# An antibody interface on a HicB-like antitoxin

## The starting complex

The starting design was an antibody Fv set against the strands and adjoining helices of a HicB-like antitoxin domain-containing protein from *Enterocloster bolteae*. All structures and effects described here were computed, and none was confirmed by experiment. Residues are numbered sequentially along each chain.

Target sequence: MTFTYPAVFTPHKNDKGYHVTFPDLQCCEADGPDLEDAVEHAREAAYNWLYLEIEEKTFEFPPQTHMEDIRLEEGEFLKHIMVTVKLLPDND

Starting Fv: VH: QVQLKESGPGLVAPSQSLSITCTVSGFSLRSYQVHWVRQPPGKGLEWLGVIWPGGYTKYNSALMSRVSISKDNSKSQVFLKMKSLQTDDTAMYYCARIGHGRRGGAGTLYYWGQGTSVTVSS VL: QAVVTQESALTTSPGETVTLTCRSSTGAVTSRRSANWVQEKPDHLFTGLIGGTLNRIPGVPARFSGSLIGDKAALTITGAQTEDEAIYFCALRYVSTFVFGGGTKLTVL

Modelled complex:
Amino acid sequence: MTFTYPAVFTPHKNDKGYHVTFPDLQCCEADGPDLEDAVEHAREAAYNWLYLEIEEKTFEFPPQTHMEDIRLEEGEFLKHIMVTVKLLPDND
Amino acid sequence: QVQLKESGPGLVAPSQSLSITCTVSGFSLRSYQVHWVRQPPGKGLEWLGVIWPGGYTKYNSALMSRVSISKDNSKSQVFLKMKSLQTDDTAMYYCARIGHGRRGGAGTLYYWGQGTSVTVSS
Amino acid sequence: QAVVTQESALTTSPGETVTLTCRSSTGAVTSRRSANWVQEKPDHLFTGLIGGTLNRIPGVPARFSGSLIGDKAALTITGAQTEDEAIYFCALRYVSTFVFGGGTKLTVL
């Protein structure tokens, strides 16, 4: 199953990197030394966050917040992050 | 039942390296961040760094040249290494797990190990 | 580097309400710069109390609550008990890092 969530990218003070947070995924955060790494780390973080819902057997997957409803601080921007997670038991 | 337990050398000479192992149970290192924190005698807490489920790390900027964190997911172990120890590195060293859940506790260091004492002395 | 400021010590009595505060030198407590409260009891016994500024951790007594007062975070103990005598650390979480305050020693007499 594919999930899509908005992610807030916050630039680092002293380099070209970003910190990434997910308004809909509590405590889902990532960091990268540049935009490409920050995006990839954000996808990994979101995947692990959603997979933990399966591993803990809660199966509670938040609806995404519309981008226009997300308040940004100076220098921040949004990207949609898409992840694919299996929700049913595998036979492997 | 979530548990964390630190194991370290106790006594280390100045200029030497420190290695501490955090052994965890009751949760998967593939699912949770683990943080390292220290407390010098009679002082407050100092955050050292974090390792993500995917193995990505981030460190306290004041210490980042001397600190590294790694893990072995299959052995349920997280490792703290510090080099070039000085006497002011004497402290209790803790590993802690981040909280998870939409209904509370997320984002805090909820579960702590009992700590291991490290003394840096000649 | 950010400095997190807490009261160094507070004294209260059993049954009283006491509020501890936490302030950052580098910005207001917000959803992105959240406050977390950790309790230290004798022999280095640490446990988390409050995460995300407002959220009491499961199993923590209901007398503990987190709040926002202006640009500061607060930990309130409503009806303090003698076992609440401890050191309370505020940690500001920003970009998956923590900066700890100096801790507040709470005495319950």
């Amino acid at each position: 199953m594919t999930f899509t969530y908005p992610a807030v990218f916050t630039p680092h003070k002293n380099d070209k990197g970003y910190h990434v947070t997910f308004p809909d995924l509590q405590c889902c955060e990532a960091d990268g030394p540049d935009l490409e790494d920050a995006v990839e780390h954000a996808r990994e973080a979101a995947y692990n966050w959603l997979y933990l819902e399966i591993e803990e057997k809660t199966f509670e997957f938040p609806p995404q917040t519309h981008m226009e409803d997300i308040r940004l601080e100076e220098g921040e921007f949004l990207k949609h992050i898409m992840v694919t997670v299996k929700l049913l038991p595998d036979n492997d | 039942q979530v548990q964390l337990k630190e194991s370290g050398p106790g006594l280390v000479a100045p200029s030497q390296s420190l290695s501490i192992t955090c052994t965890v149970s009751g949760f998967s290192l593939r699912s949770y961040q683990v943080h390292w924190v220290r407390q010098p005698p009679g002082k407050g807490l100092e955050w050292l760094g974090v390792i993500w489920p995917g193995g990505y790390t981030k460190y306290n900027s004041a210490l980042m040249s001397r600190v590294s964190i790694s893990k072995d997911n299959s052995k349920s172990q997280v490792f703290l290494k510090m080099k070039s120890l000085q006497t002011d590195d004497t402290a209790m060293y803790y590993c802690a797990r981040i909280g998870h859940g939409r209904r509370g506790g997320a984002g805090t260091l909820y579960y702590w190990g009992q700590g291991t004492s490290v003394t840096v002395s000649s | 580097q950010a400095v997190v400021t807490q009261e160094s010590a507070l004294t209260t009595s059993p049954g009283e309400t006491v509020t501890l505060t936490c302030r950052s030198s580098t910005g207001a407590v917000t959803s992105r710069r959240s406050a977390n409260w950790v309790q230290e009891k004798p022999d280095h016994l640490f446990t988390g109390l409050i995460g995300g500024t407002l959220n009491r951790i499961p199993g923590v007594p209901a007398r503990f609550s987190g709040s926002l007062i202006g640009d500061k975070a607060a930990l309130t103990i409503t009806g303090a008990q003698t076992e609440d005598e401890a050191i309370y650390f505020c940690a500001l979480r920003y970009v998956s890092t923590f900066v700890f305050g100096g801790g507040t020693k709470l005495t319950v007499l």

Heavy-chain Ser31, Tyr32 and His100 lay against target Leu52, while heavy-chain Trp52, Tyr56 and Lys58 followed the strand carrying target Glu29 and Asp31. Light-chain Arg32, Arg33 and Arg93 formed salt bridges with target Glu76, Glu73 and Glu29, respectively.

## The surface from Gln26 to Glu29

Light-chain Asn55Gln/Arg93Asn was far inferior to the starting design by the score. Asn55 had only grazed target Gln26, whereas Arg93 had paired with Glu29. Losing that salt bridge was a plausible cause, but the mutant could not be placed reliably, and the two effects were not separated.

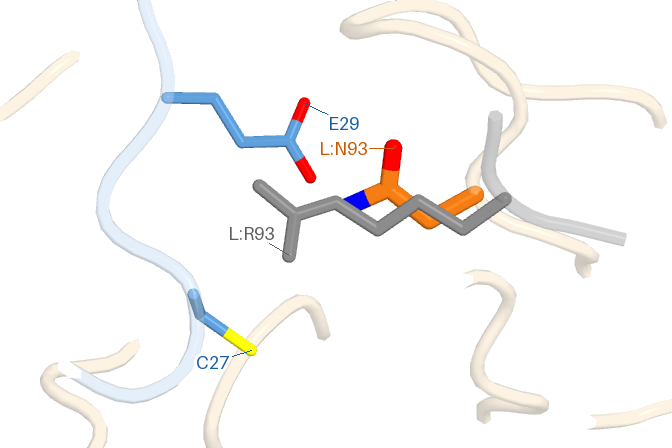
Light-chain Arg93Asn near target Cys27 and Glu29, with the old side chain in gray, the new one in orange and target residues in blue. Each close-up shows one of several predicted models, with close polar atoms joined by dashes; some don't hold up in repeat predictions, and the text doesn't count them.

Heavy-chain Trp52Tyr/Ala106Tyr left predicted affinity about level. Tyr52 lacked the tryptophan's hydrogen bond to the target Glu29 backbone, and light-chain Ser96 lost a bond to the same glutamate. Tyr106 rested on target Gln26 and Cys27 as alanine had, so its ring found no new partner.

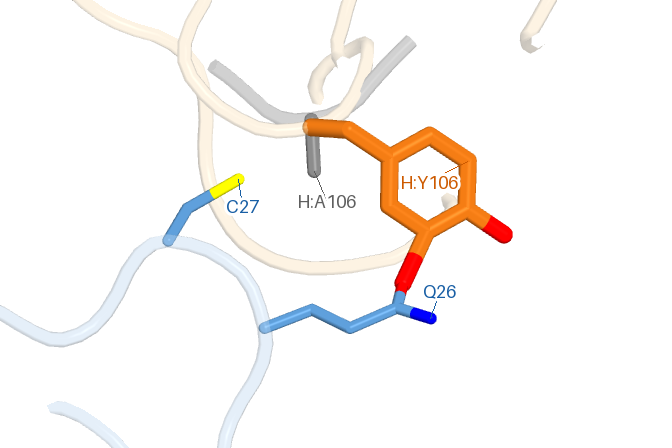
Heavy-chain Ala106Tyr beside target Gln26 and Cys27.

Heavy-chain Gly54Asn with light-chain Arg93Leu/Tyr94Lys was predicted to destabilize the complex severely, and no dependable pose emerged. Gly54 and Tyr94 had made little or no contact. Suspicion therefore fell again on position 93, where leucine could offer target Glu29 neither a charge nor a side-chain hydrogen bond.

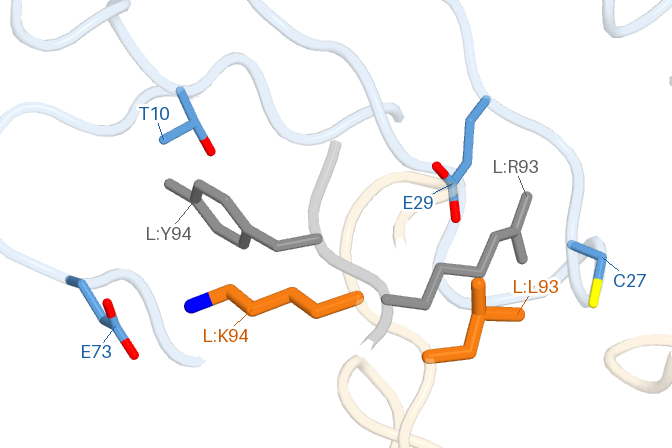
Light-chain Arg93Leu/Tyr94Lys with target Thr10, Cys27, Glu29 and Glu73.

Heavy-chain Ala106Gly alone made little difference to the score. Packing on target Gln26 and Cys27 gave way to a hydrogen bond from the glycine backbone to Gln26, apparently an even exchange.

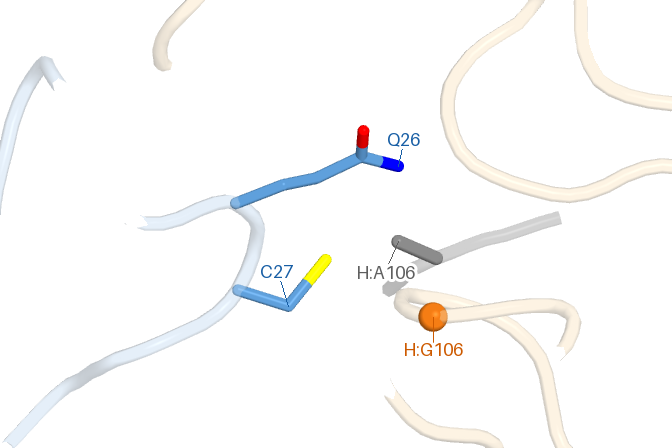
Heavy-chain Ala106Gly next to target Gln26 and Cys27.

## The acidic patches

Predicted affinity fell steeply with heavy-chain Tyr56Leu/Arg102Gln and light-chain Ser96Leu. Tyr56 had hydrogen-bonded to target Asp31 and packed on His41, Arg102 had formed a salt bridge with Glu60, and Ser96 had bonded to Glu29. Each mutation removed a group suited to a carboxylate, but without a credible pose the cost could not be apportioned.

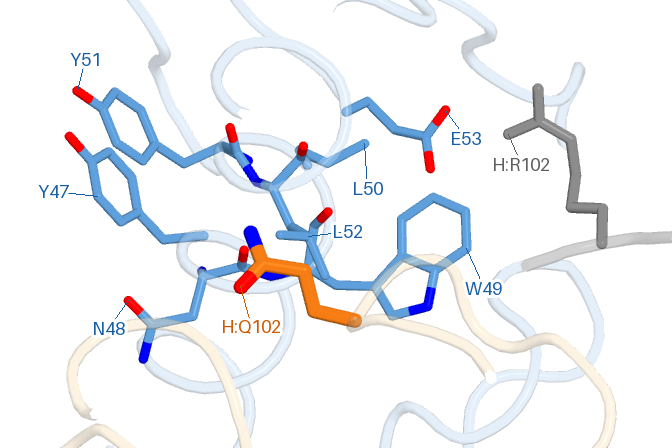
Heavy-chain Arg102Gln laid onto the earlier design's pose, with target residues Tyr47 to Glu53.

The single mutation light-chain Arg32His was also far inferior by the score and left the binding geometry uncertain. Arginine had reached both the backbone of target Arg71 and the carboxylate of Glu76. Histidine, shorter and mostly uncharged, probably could not replace it. The starting design remained the running best.

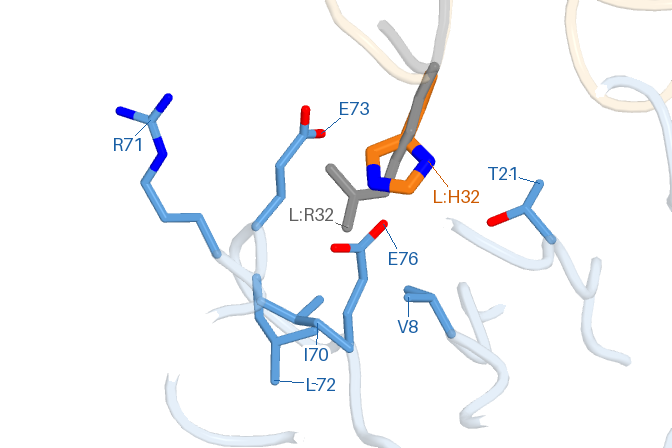
Light-chain Arg32His laid onto the earlier design's pose, near target Arg71, Glu73 and Glu76.

## CDR-H2 and the neighbouring loops

With heavy-chain Gly54Tyr and light-chain Val95Leu, predicted affinity rose, and this mutant became the running best. Where glycine had made no lasting contact, Tyr54 packed on target His41 and Glu44 and bonded to the Asp31 backbone, linking helix and strand. Leu95 lay on target His19 as valine had. The new contacts pointed to position 54, although neither mutation was tested alone.

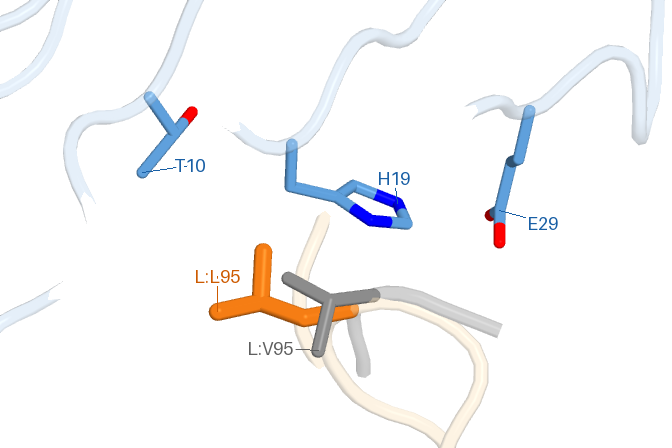
Light-chain Val95Leu with target Thr10, His19 and Glu29.

Heavy-chain Trp52Phe/Gly104Ser/Ala106Gly was predicted to stabilize the complex further and was carried forward. Phe52 gave up the bond to the target Glu29 backbone but covered Asp31 as well as Ala30. Ser104 added a hydrogen bond to target Glu56, and Gly106 bonded to Gln26, while heavy-chain Tyr56 lost a bond to Asp31 and its packing on His41. Since Ala106Gly had been neutral earlier, the other mutations seemed likelier sources of the gain.

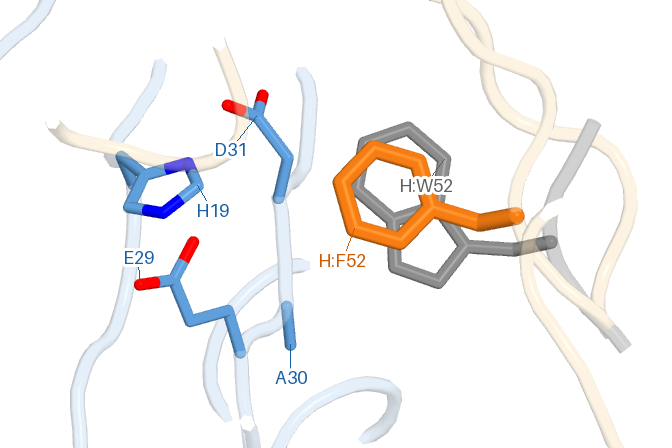
Heavy-chain Trp52Phe over target His19, Glu29, Ala30 and Asp31.

Heavy-chain Ser104Glu with light-chain Arg32Glu sharply lowered predicted affinity. Glu104 lost the serine's bond to target Glu56. Glu32 replaced a hydrogen bond to target Thr10 and a salt bridge to Glu76 with a negative charge close to Glu73 and Glu76. Heavy-chain Arg103 also lost a salt bridge to target Glu60. Together with the histidine mutant, this suggested that light-chain position 32 needed a long, positive side chain.

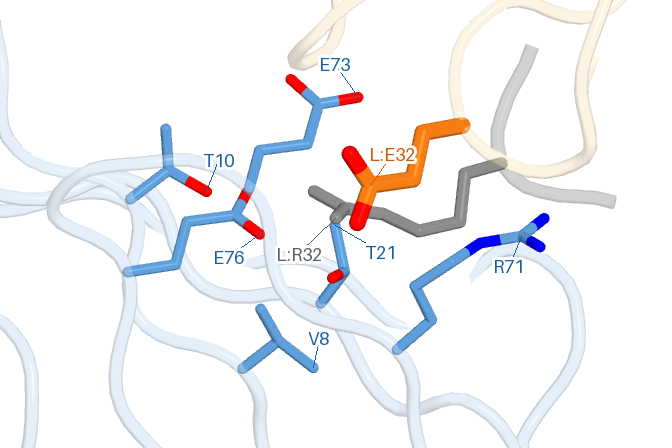
Light-chain Arg32Glu with target Thr10, Arg71, Glu73 and Glu76.

Heavy-chain Pro53Ile was superior by the score and became the running best. Proline had made no consistent contact, whereas isoleucine packed on target Asn48, and heavy-chain Tyr56 returned to His41. The branched side chain presumably filled space against the helix, and this gain came despite the loss of the heavy-chain Arg103 salt bridge to target Glu60.

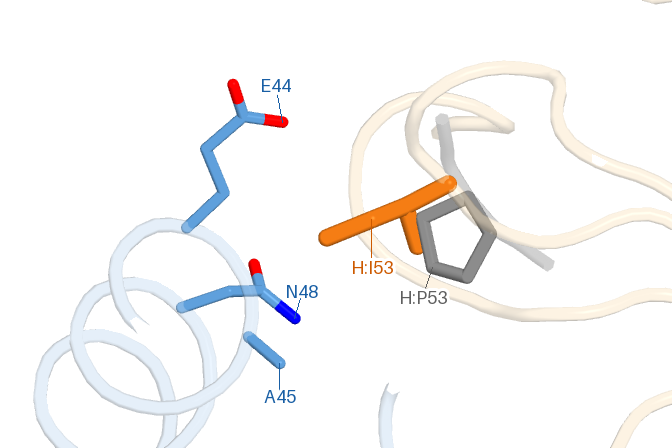
Heavy-chain Pro53Ile facing target Glu44, Ala45 and Asn48.

Heavy-chain Tyr54Val with light-chain Arg93Tyr left predicted affinity essentially unchanged and was not kept. Val54 lost the bond to the target Asp31 backbone but packed on His41 and Glu44. Tyr93 replaced the salt bridge to target Glu29 with a hydrogen bond and packing, and heavy-chain Phe52 gained contact with His19 and Glu29. A charge at position 93 thus seemed dispensable here, perhaps because tyrosine could still reach and bond to the glutamate.

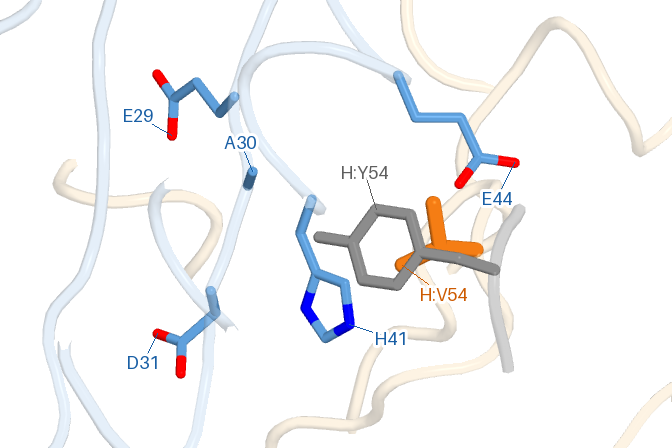
Heavy-chain Tyr54Val among target Ala30, Asp31, His41 and Glu44.

A large predicted destabilization followed heavy-chain Tyr54Asp with light-chain Leu95Ile. Asp54 held none of the tyrosine's contacts, possibly because a carboxylate was unwelcome near target Asp31 and Glu44. Ile95 only brushed target His19 and Glu29, whereas leucine had packed on Thr10 and His19. Heavy-chain Tyr56 also came away from target Gly32, Pro33 and His41, and a restored salt bridge to Glu60 did not compensate.

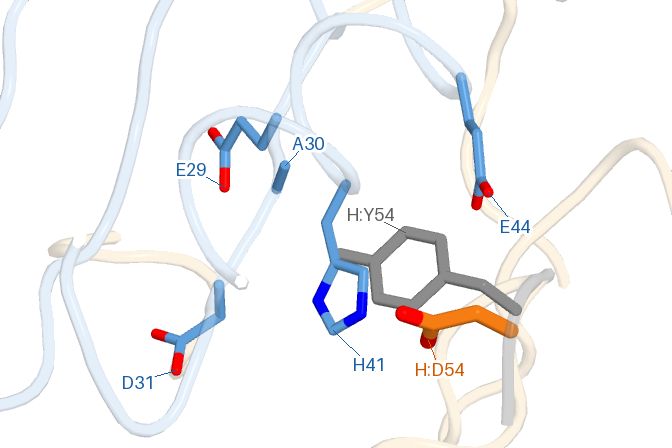
Heavy-chain Tyr54Asp with target Glu29, Asp31, His41 and Glu44.

Heavy-chain Ile53Pro/Gly106Val was inferior to the running best by the score. Restoring proline removed the packing on target Asn48, while Val106 packed on Gln26, which glycine had scarcely touched in this background. Given the earlier gain from isoleucine and the apparent tolerance of position 106, the reversion was the likelier cause.

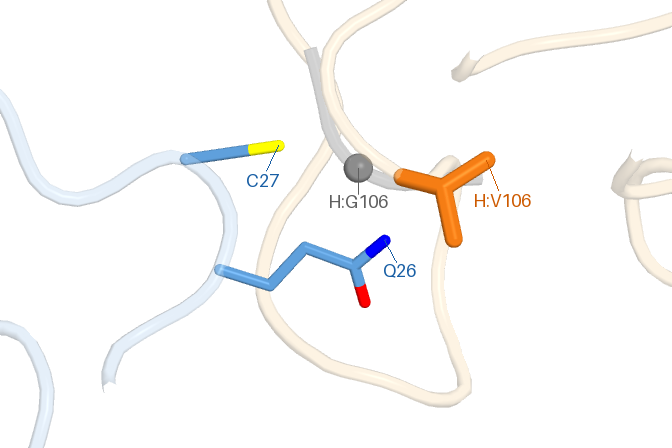
Heavy-chain Gly106Val beside target Gln26 and Cys27.

Predicted affinity rose with heavy-chain Gln33Asn/Tyr54Thr, and both mutations were retained. Gln33 had only skimmed target Glu29, and Asn33 made no stable contact. Thr54 packed on target His41 and Glu44 without the tyrosine's bond to the Asp31 backbone, and heavy-chain Ser104 gained a bond to Gln26. Because valine had made the same contacts at position 54 in a neutral mutant, the contacts did not fully explain the gain.

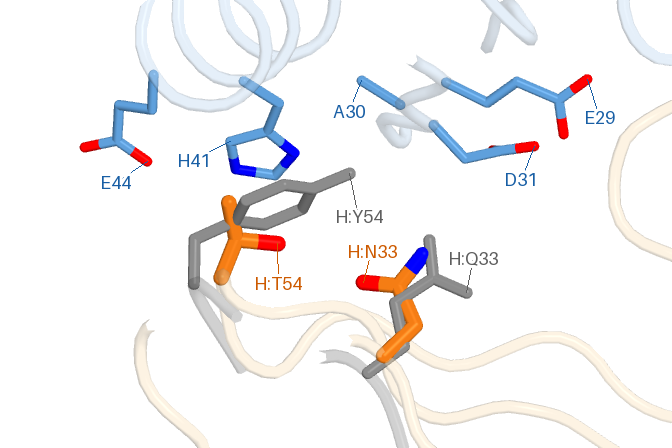
Heavy-chain Gln33Asn/Tyr54Thr with target Glu29, Asp31, His41 and Glu44.

## The helical face around Leu52

Heavy-chain Ser31Tyr/Gly107Arg scored about the same as the running best and was not adopted. Tyr31 traded the serine's hydrogen bonds to target Asn48 for packing on Asn48, Tyr51, Leu52 and Glu55 and a bond to Glu55. Where glycine had barely met target Cys27, Arg107 packed on it, bonded to His19 and paired with Glu29. However, heavy-chain Lys58 lost its links to target His19 and Asp31, and Ser104 lost its bond to Gln26, so gains and losses may have cancelled.

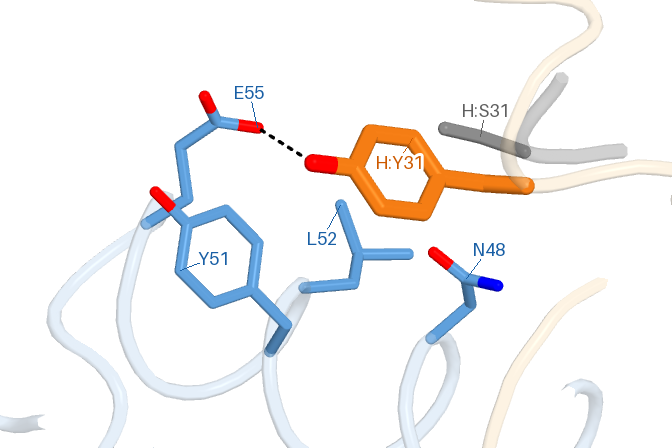
Heavy-chain Ser31Tyr against target Asn48, Tyr51, Leu52 and Glu55.

Heavy-chain Tyr32Leu/Tyr56Asn/His100Ile was predicted to destabilize the complex and was set aside. Leu32 lost the tyrosine's packing on target Leu52. Ile100 kept Leu52 but lacked the histidine's packing on Trp49 and bond to Glu53. Asn56 touched target Asp31 and bonded to His41 but no longer covered Gly32 and Pro33, and heavy-chain Lys58 lost its salt bridge to Asp31. The rings appeared to supply coverage that their replacements could not, though their individual shares were unresolved.

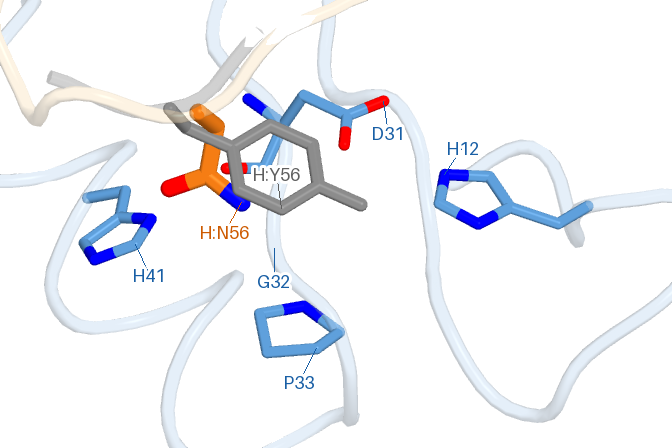
Heavy-chain Tyr56Asn near target Asp31, Gly32, Pro33 and His41.

## The assembled interface

The best design overall combined heavy-chain Gln33Asn/Trp52Phe/Pro53Ile/Gly54Thr/Gly104Ser/Ala106Gly with light-chain Val95Leu. It was far superior to the starting design by the score, and its interface was modelled with confidence.

Final Fv: VH: QVQLKESGPGLVAPSQSLSITCTVSGFSLRSYNVHWVRQPPGKGLEWLGVIFITGYTKYNSALMSRVSISKDNSKSQVFLKMKSLQTDDTAMYYCARIGHGRRSGGGTLYYWGQGTSVTVSS VL: QAVVTQESALTTSPGETVTLTCRSSTGAVTSRRSANWVQEKPDHLFTGLIGGTLNRIPGVPARFSGSLIGDKAALTITGAQTEDEAIYFCALRYLSTFVFGGGTKLTVL

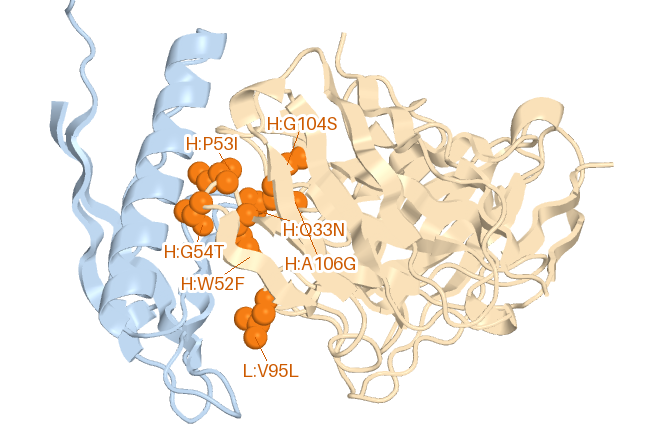
The whole final complex, with the target in pale blue, the binder in pale orange and side chains that differ from the start as orange spheres.

The predictions favored positive charge facing the target's acidic residues, most clearly light-chain Arg32 at Glu76. Light-chain Arg33 at Glu73 and heavy-chain Lys58 at Asp31 followed the same pattern but were never varied. Target Glu29 was best met by hydrogen-bond donors, with serine at light-chain position 96 and a long arginine or tyrosine at 93.

Over the target's strands and helices, the predictions favored close packing: heavy-chain Phe52 on Ala30 and Asp31, Ile53 on Asn48, Tyr56 on Asp31 to Pro33 and His41, and light-chain Leu95 on Thr10 and His19. Heavy-chain position 54 suited an uncharged side chain that reached target His41, with threonine in the best design. Heavy-chain Tyr32 and His100 covered target Leu52, the histidine also bonding to Glu53, while small polar Ser104 served target Gln26. Of these assignments, only Arg32 and Ile53 were supported by single mutations.

The predictions argued against carboxylates at light-chain position 32 or heavy-chain positions 54 and 104, histidine at light-chain 32, asparagine or leucine at light-chain 93, and the loss of the rings at heavy-chain 32, 56 and 100, although most of these were tested only in combination. Added bulk at heavy-chain positions 31, 106 and 107 brought no predicted advantage.